# Mutations in a minibinder modelled against HsaB

A helical histidine, able both to lie against nonpolar side chains and to form hydrogen bonds, marked the site examined on HsaB, the reductase subunit of a flavin-dependent monooxygenase from Actinomycetes. A 63-residue minibinder was varied against this site. All structures and binding outcomes described here were computed rather than measured.

Target sequence: MNAPEDQMWTIGGPVDAVAMRHTMAAFPSGVTILTTRLGERSVGMTISSFASVSICPPLLLQCVARGAGSLPAFRIGGSVAVNILARDQAHLAHRFASKVENRFEGVEFDTDDNGCPVLAGAAASVSGFIDRIYDAGDHVILLIRACVVRRDETLPLLYYAGRMHDWMDTVGSMVAS

Starting binder: DEEYKRLRAELNSLFAQILAVDREIKRNGATPANARRLQELYEQFEILVMYMIRRFPEYFDPI

Backbone model:
């Protein structure tokens, strides 16, 4: 029989990959598509790991899996755009997380002054450059310096428990009554 | 393998249809018919892509 202190209440079990993903899924987030230009080719990937880091200087971070095929396009000093997706853009979130030949096929976008795709209809976007890249286990952390920001009046796409969500109709129904 | 390719083609078709209906709504305004069609396409797309992620995870990056 184990000692009582071995049976003391804890919040959960050992941290393996399943437990880590399950626990992190409790934190709702927005969804972004990080874009850049590599030669004449547009590159983009979906990322939900996003945080504001600093106001002065204006810094944000994004975490990218080391195995992501698009990672080599994102280099220190390289120009990027961060596209914060709108509530009606879940299909773009999935497209830019899928291994298709041309993620940009049919997708409407402008380009910023450095050639990075800025997706039409996004809730907000940030143009900037990669200031630092940090090793972080099976990911890297991209520290991005924001140079230009854009914000629209649309509501953002929500990501929670491994699914894309729109804003709840239940609240709207209660208000209308 | 062959199932994945078939479903990928279906998913790409749904994606293209979403883009087309969205463009129509932006150009000409929403009607009950095209708004309903877009909502149906979103739902079909989500069901299929979540199935594909579960069955063929190697073809999708984590979000």
């Amino acid at each position: 029989m184990n000692a009582p202190e071995d049976q003391m209440w804890t919040i959960g079990g050992p941290v393996d990959a399943v437990a880590m993903r399950h626990t992190m899924a409790a934190f709702p987030s927005g969804v972004t598509i990080l874009t850049t230009r590599l030669g004449e080719r547009s590159v983009g990937m979906t990322i939900s790991s996003f945080a504001s880091v600093s106001i002065c200087p204006p810094l944000l971070l994004q975490c990218v899996a080391r195995g992501a095929g698009s990672l080599p396009a994102f280099r220190i000093g390289g120009s990027v755009a961060v596209n914060i997706l709108a509530r009606d853009q879940a299909h773009l979130a999935h497209r830019f997380a899928s291994k298709v030949e041309n993620r940009f096929e049919g997708v409407e976008f402008d380009t910023d002054d450095n050639g990075c795709p800025v997706l039409a209809g996004a809730a907000a976007s940030v143009s900037g450059f990669i200031d630092r890249i940090y090793d972080a286990g099976d990911h890297v952390i991209l520290l991005i310096r924001a140079c230009v920001v854009r914000r629209d009046e649309t509501l953002p796409l929500l990501y929670y428990a491994g699914r894309m969500h729109d804003w709840m109709d239940t609240v709207g129904s209660m208000v209308a009554s | 393998d062959e199932e994945y390719k078939r479903l990928r083609a279906e998913l790409n078709s749904l994606f293209a249809q979403i883009l087309a209906v969205d463009r129509e709504i932006k150009r000409n305004g929403a009607t009950p018919a095209n708004a309903r069609r877009l909502q149906e396409l979103y739902e079909q797309f989500e069901i299929l892509v979540m199935y594909m992620i579960r069955r063929f995870p190697e073809y999708f990056d984590p979000i």

That histidine, target H94, met F45, E46 and V49 of binder helix 2. On helix 1, F15 lay against target H91, L92, R95 and V107. The binder's C-terminal loop ran along target A97 to K99 and ended at I63. Each trial mutated the parent sequence, meaning the best design up to that point.

## Trial 1: I to W at position 18, E to A at position 46

These mutations were predicted to destabilize the complex greatly. In the parent, I18 on helix 1 rested against target H91, and E46 hydrogen-bonded to target H94. The variant could not be placed reliably. Tryptophan may have crowded H91, and the alanine side chain cannot hydrogen-bond, but the effects were not separated.

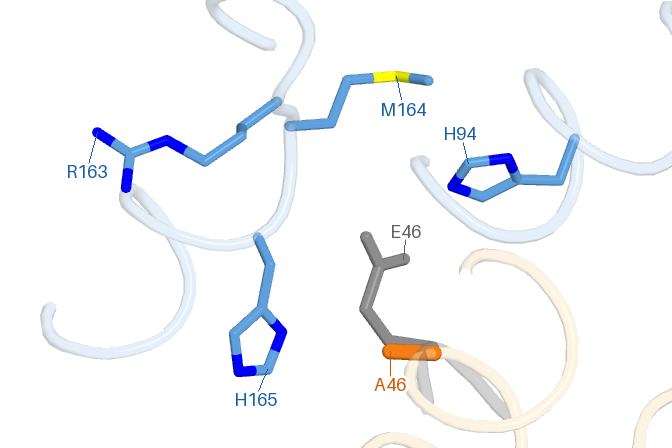
E to A at position 46 is shown near target H94, R163, M164 and H165, with the old side chain gray, the new one orange and target residues blue. Throughout, dashed lines are the polar contacts of just the one model drawn; the discussion ignores those that don't recur across predictions.

## Trial 2: Y to K at position 42, M to Q at position 50, Y to H at position 59

This variant ranked better and became the parent sequence. On helix 2, K42 kept tyrosine's hydrogen bond to the target D88 backbone, and Q50 lay against target R163 as methionine had. Loop residue H59 preserved the backbone pairing with target K99. Elsewhere, binder K26 gained a salt bridge to target E108, which may have helped, though no single mutation could be credited.

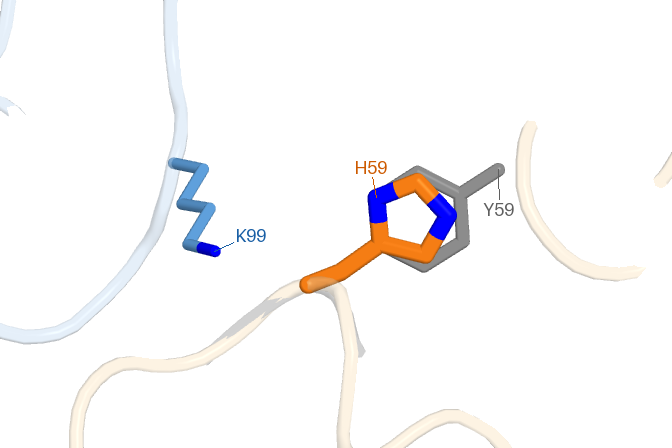
Y to H at position 59 is shown beside target K99.

## Trial 3: Q to M at position 50, H to E at position 59

The modelled interaction was essentially unchanged, and the parent was retained. Where Q50 had rested on target R163, methionine only grazed target H94, G162 and R163. E59 kept the hydrogen bond to target K99. Because that bond joined backbone atoms, it probably depended little on the side chain.

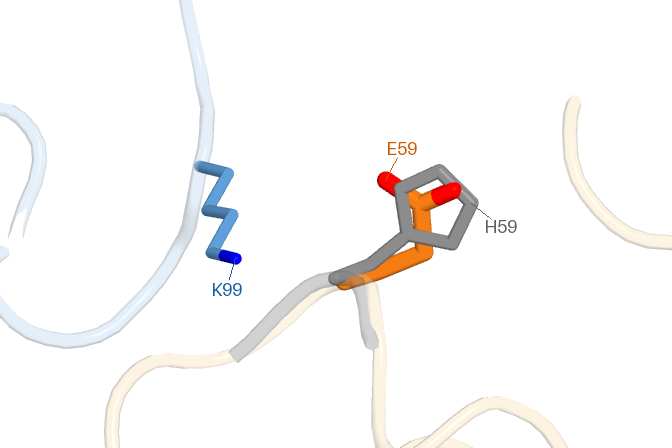
H to E at position 59 is shown beside target K99.

## Trial 4: V to L at position 49, F to H at position 60, I to V at position 63

The calculation strongly disfavored this set and gave no dependable binding geometry. V49 had contacted target H94, and loop residue F60 target S98. I63 had nestled among target T46, A97, Y159 and M164, with its backbone hydrogen-bonded to target S48. Valine may have underfilled that largely nonpolar pocket, although the larger L49 or more polar H60 could also have been responsible.

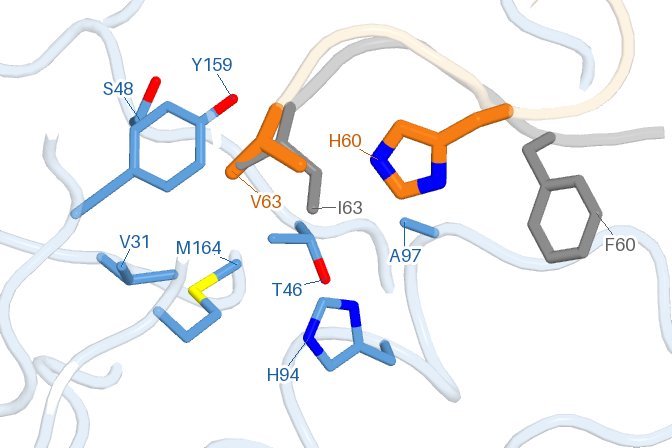
I to V at position 63 and F to H at position 60 are shown with target residues including T46, A97, Y159 and M164.

## Trial 5: F to D at position 15, L to N at position 19

The resulting design was expected to be a much weaker binder. F15 had covered target H91, L92, R95 and V107, while L19, a turn further along helix 1, lay against target G106. No trustworthy arrangement emerged for the variant. Small polar side chains probably suited this patch poorly, since they cover less surface and are costly to withdraw from water.

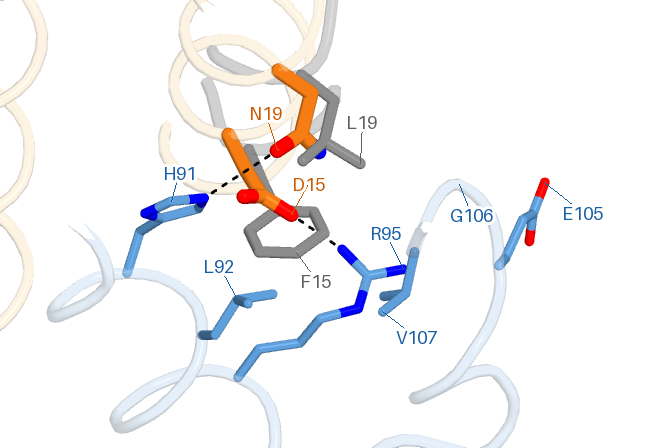
F to D at position 15 and L to N at position 19 are shown with target H91, L92, R95 and E105 to V107.

## Trial 6: L to N at position 19, F to A at position 45

The modelled interaction became far weaker. L19 had met target G106, and F45 target H91 and H94, but neither replacement held a steady contact. The binder shifted: F15 left target L92, R95 and V107 and reached A90, while binder K26 and K42 formed salt bridges to target D88 and D166, respectively. The new charge pairs apparently could not make up for the lost packing.

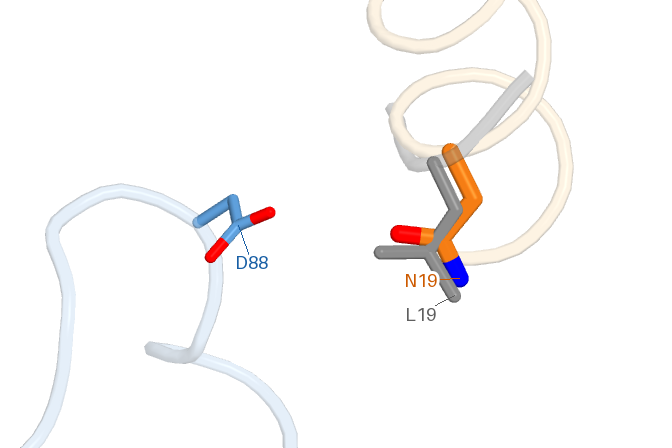
L to N at position 19 is shown with target D88, with the old binder laid onto the new pose.

## Trial 7: N to W at position 12, I to H at position 63

This pair ranked far worse, and its placement on the target was uncertain. N12 on helix 1 had only skimmed target R95 and V100, whereas I63 had occupied the pocket by target Y159 and M164. Polar histidine may have fitted that pocket badly, or the bulky tryptophan may have obstructed helix 1.

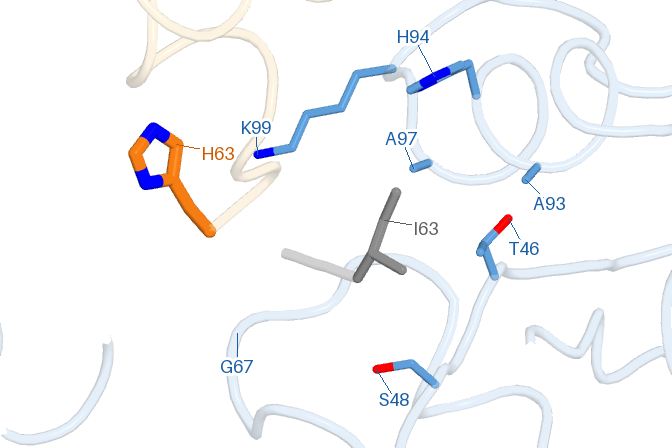
I to H at position 63 is shown near target T46, S48, H94 and A97, with the variant laid onto the earlier design's pose.

## Trial 8: K to R at position 42, F to L at position 45, E to L at position 46

A large destabilization was predicted for these helix 2 mutations. In the parent, K42 and E46 hydrogen-bonded to the target D88 backbone and target H94, respectively, while F45 lay against target H91 and H94. Losing both the aromatic ring and the carboxylate beside H94 was a plausible cause, but the variant gave no reliable structure to inspect.

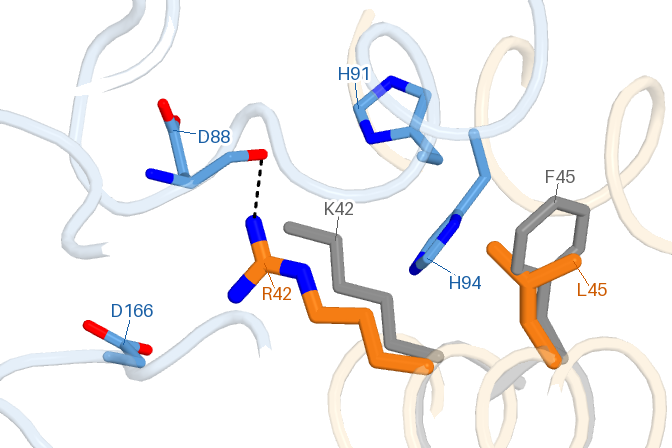
K to R at position 42 and F to L at position 45 are shown with target D88, H91, H94 and D166.

## Trial 9: R to M at position 23, F to L at position 45

The variant was heavily disfavored by the calculation. Position 23 on helix 1 merely traded a glancing contact with target G106 for one with E108. L45 still met target H91 and H94, but binder F15 lost target H91, L92 and V107 and moved against H94. Binder L19 reached target H91, and Q50 hydrogen-bonded to the target G162 backbone. The F45 ring may therefore have helped to seat helix 1, although an effect of M23 was not excluded.

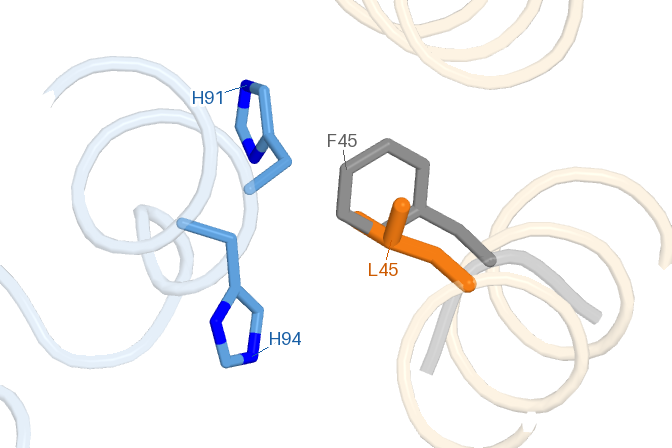
F to L at position 45 is shown with target H91 and H94.

## Trial 10: K to N at position 42, D to W at position 61

Predicted binding weakened sharply. The shorter N42 lost the hydrogen bond to target D88 and only brushed target H91. In the loop, W61 kept the backbone pairing with target A97 and spread over target G67, A68, A97 and K99, but lacked aspartate's salt bridge to target R103. The added surface seemingly did not repay the lost polar bonds.

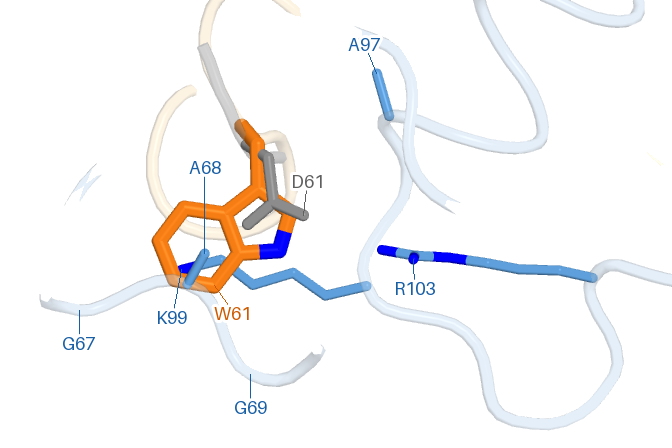
D to W at position 61 is shown with target G67 to G69, A97, K99 and R103.

## Trial 11: Y to K at position 4, Q to E at position 50, P to H at position 62

This set ranked level with the parent and was not kept. Position 4 on helix 1 lost a faint contact with target K99, and loop position 62 grazed target R21 instead of T46. E50 turned the contact with target R163 into a salt bridge. Binder L19 gained target V107, while I63 exchanged packing with target M164 for S48. The salt bridge brought no evident net benefit, perhaps because water competes for such charges.

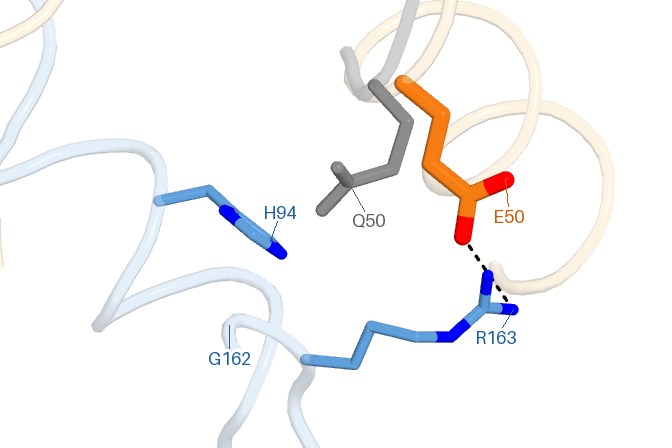
Q to E at position 50 is shown with target H94, G162 and R163.

## Trial 12: Y to H at position 4, E to D at position 46, I to R at position 53

The calculation was indifferent to these mutations, so the parent stayed. H4 lost tyrosine's light contact with target K99. The shorter D46 gave up the hydrogen bond to target H94, while R53 on helix 2 settled against that histidine, which isoleucine had only skimmed. Binder R8 also reached target V100. Small gains and losses may have cancelled.

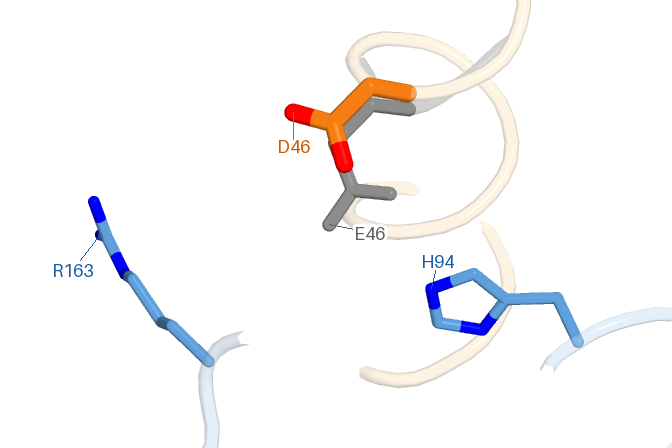
E to D at position 46 is shown with target H94 and R163.

## Trial 13: D to E at position 22, E to D at position 46

The pair was predicted to stabilize the complex, and both mutations entered the parent sequence. On helix 1, E22 lightly touched target H91, where aspartate had held no steady contact. D46 again lost the hydrogen bond to target H94. These contacts did not explain the gain. It may have been indirect, since R8 on binder helix 1 now hydrogen-bonded to target S98 and lay against target V100.

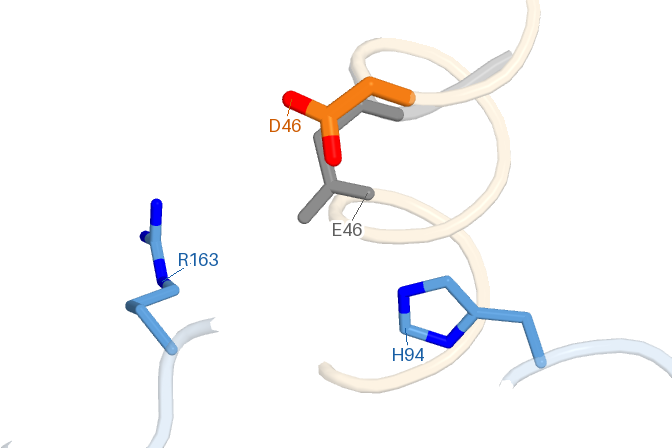
E to D at position 46 is shown beside target H94 and R163.

## Trial 14: E to N at position 22, F to D at position 45, E to F at position 58

Against the new parent, this variant ranked far worse and could not be positioned with confidence. E22 had made only slight contact with target H91, and loop residue E58 had used its backbone to bond to target K99. The likeliest cause was therefore the small, charged aspartate replacing the ring against target H91 and H94, though that mutation was not isolated.

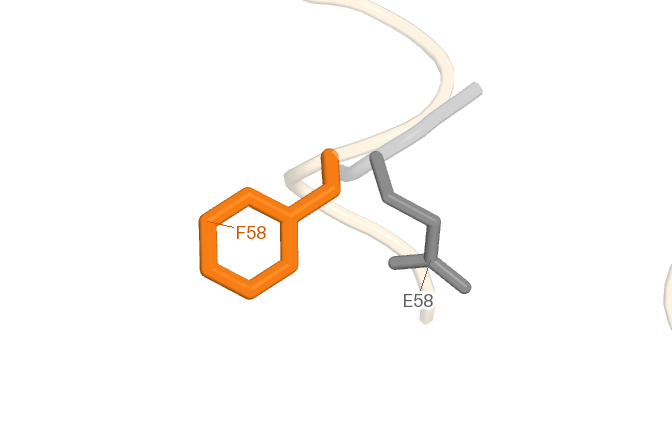
E to F at position 58 is shown with the variant laid onto the earlier design's pose and no target residue close enough to draw.

## Trial 15: R to F at position 8, K to R at position 26, F to Y at position 45

This design was expected to be a weaker binder. F8 stayed against target V100 but lost the hydrogen bond to target S98. R26 preserved the salt bridge from helix 1 to target E108, and Y45 still met target H91 and H94. Binder E58 lost its backbone bond to target K99. The missing hydrogen bonds or tyrosine's added hydroxyl could have accounted for the decline.

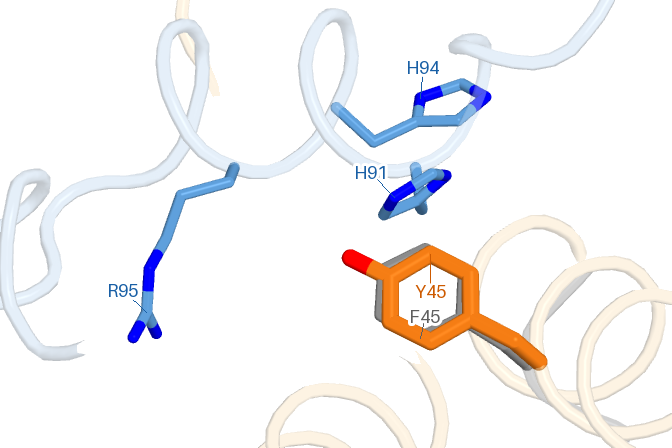
F to Y at position 45 is shown with target H91, H94 and R95.

## Trial 16: D to E at position 46, M to L at position 52

Predicted stability stayed about the same, and neither mutation was carried forward. Where aspartate had only brushed target H94, E46 hydrogen-bonded to it and formed a salt bridge to target R163. Position 52 on helix 2 had no lasting target contact before or after, and binder D61 gained contact with target K99. The richer contacts were not reflected in the ranking.

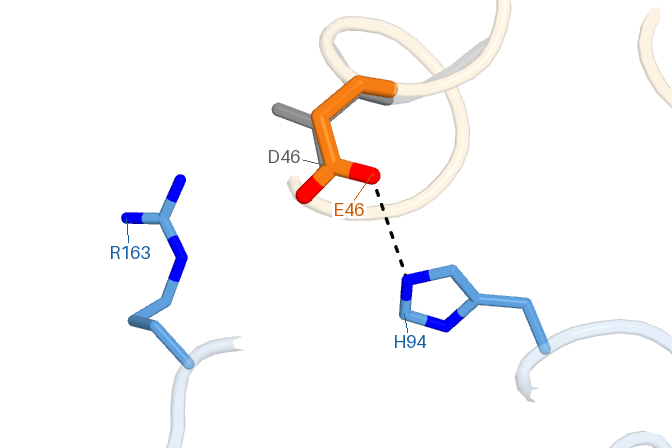
D to E at position 46 is shown with target H94 and R163.

## Trial 17: R to Q at position 8, D to E at position 46

The calculation neither favored nor disfavored this pair, leaving the parent in place. Q8 remained against target V100 without arginine's hydrogen bond to target S98, and E46 again bonded to target H94 and R163. Either the changes offset each other or, as trial 16 suggested for position 46, these polar contacts mattered little.

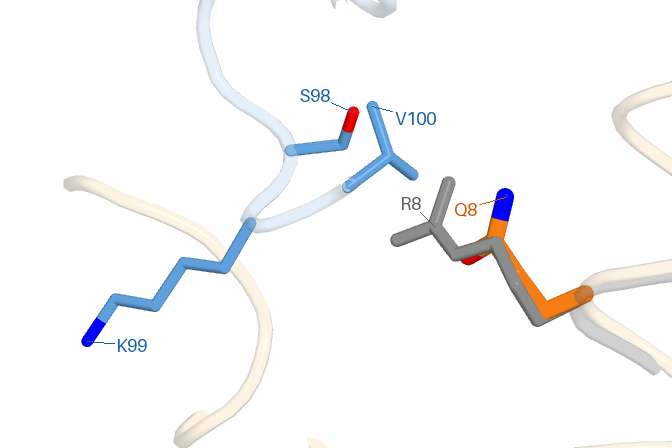
R to Q at position 8 is shown with target S98, K99 and V100.

## The final design and the preferences of the site

The best design came from trial 13 and ranked far better than the start, with a confidently predicted interface. It carried D to E at position 22, Y to K at position 42, E to D at position 46, M to Q at position 50 and Y to H at position 59.

Final binder: DEEYKRLRAELNSLFAQILAVEREIKRNGATPANARRLQELKEQFDILVQYMIRRFPEHFDPI

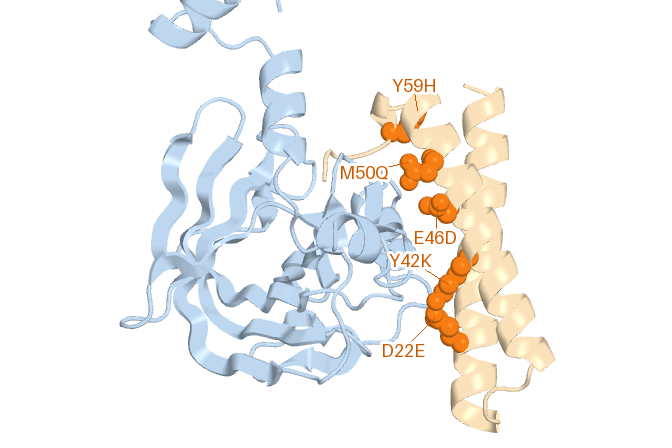
The final complex is shown with the target pale blue, the binder pale orange and side chains that differ from the start as orange spheres.

The predictions favored a nonpolar binder core over the target helix bearing H91 and H94: phenylalanine at positions 15 and 45, flanked by aliphatic I18, L19 and V49. Every variant that replaced F45 ranked worse, least severely the one with aromatic tyrosine. In the binder loop, they favored backbone pairing with target A97 and K99, aspartate at 61 facing target R103, and isoleucine at 63 in the pocket by target Y159 and M164. Because mutations always came in groups, these assignments remained inferences.

Around the core, the favored design placed lysines at 26 and 42 to reach target E108 and the D88 backbone, glutamate at 22 near target H91, and arginine at 8 by target S98 and V100. Position 46 accepted either acidic residue, while 50 and 59 tolerated varied side chains. The predictions argued against shrinking the core residues or making them polar, against introducing tryptophan at 12, 18 or 61 in the combinations tried, and against trading nonpolar packing for extra salt bridges.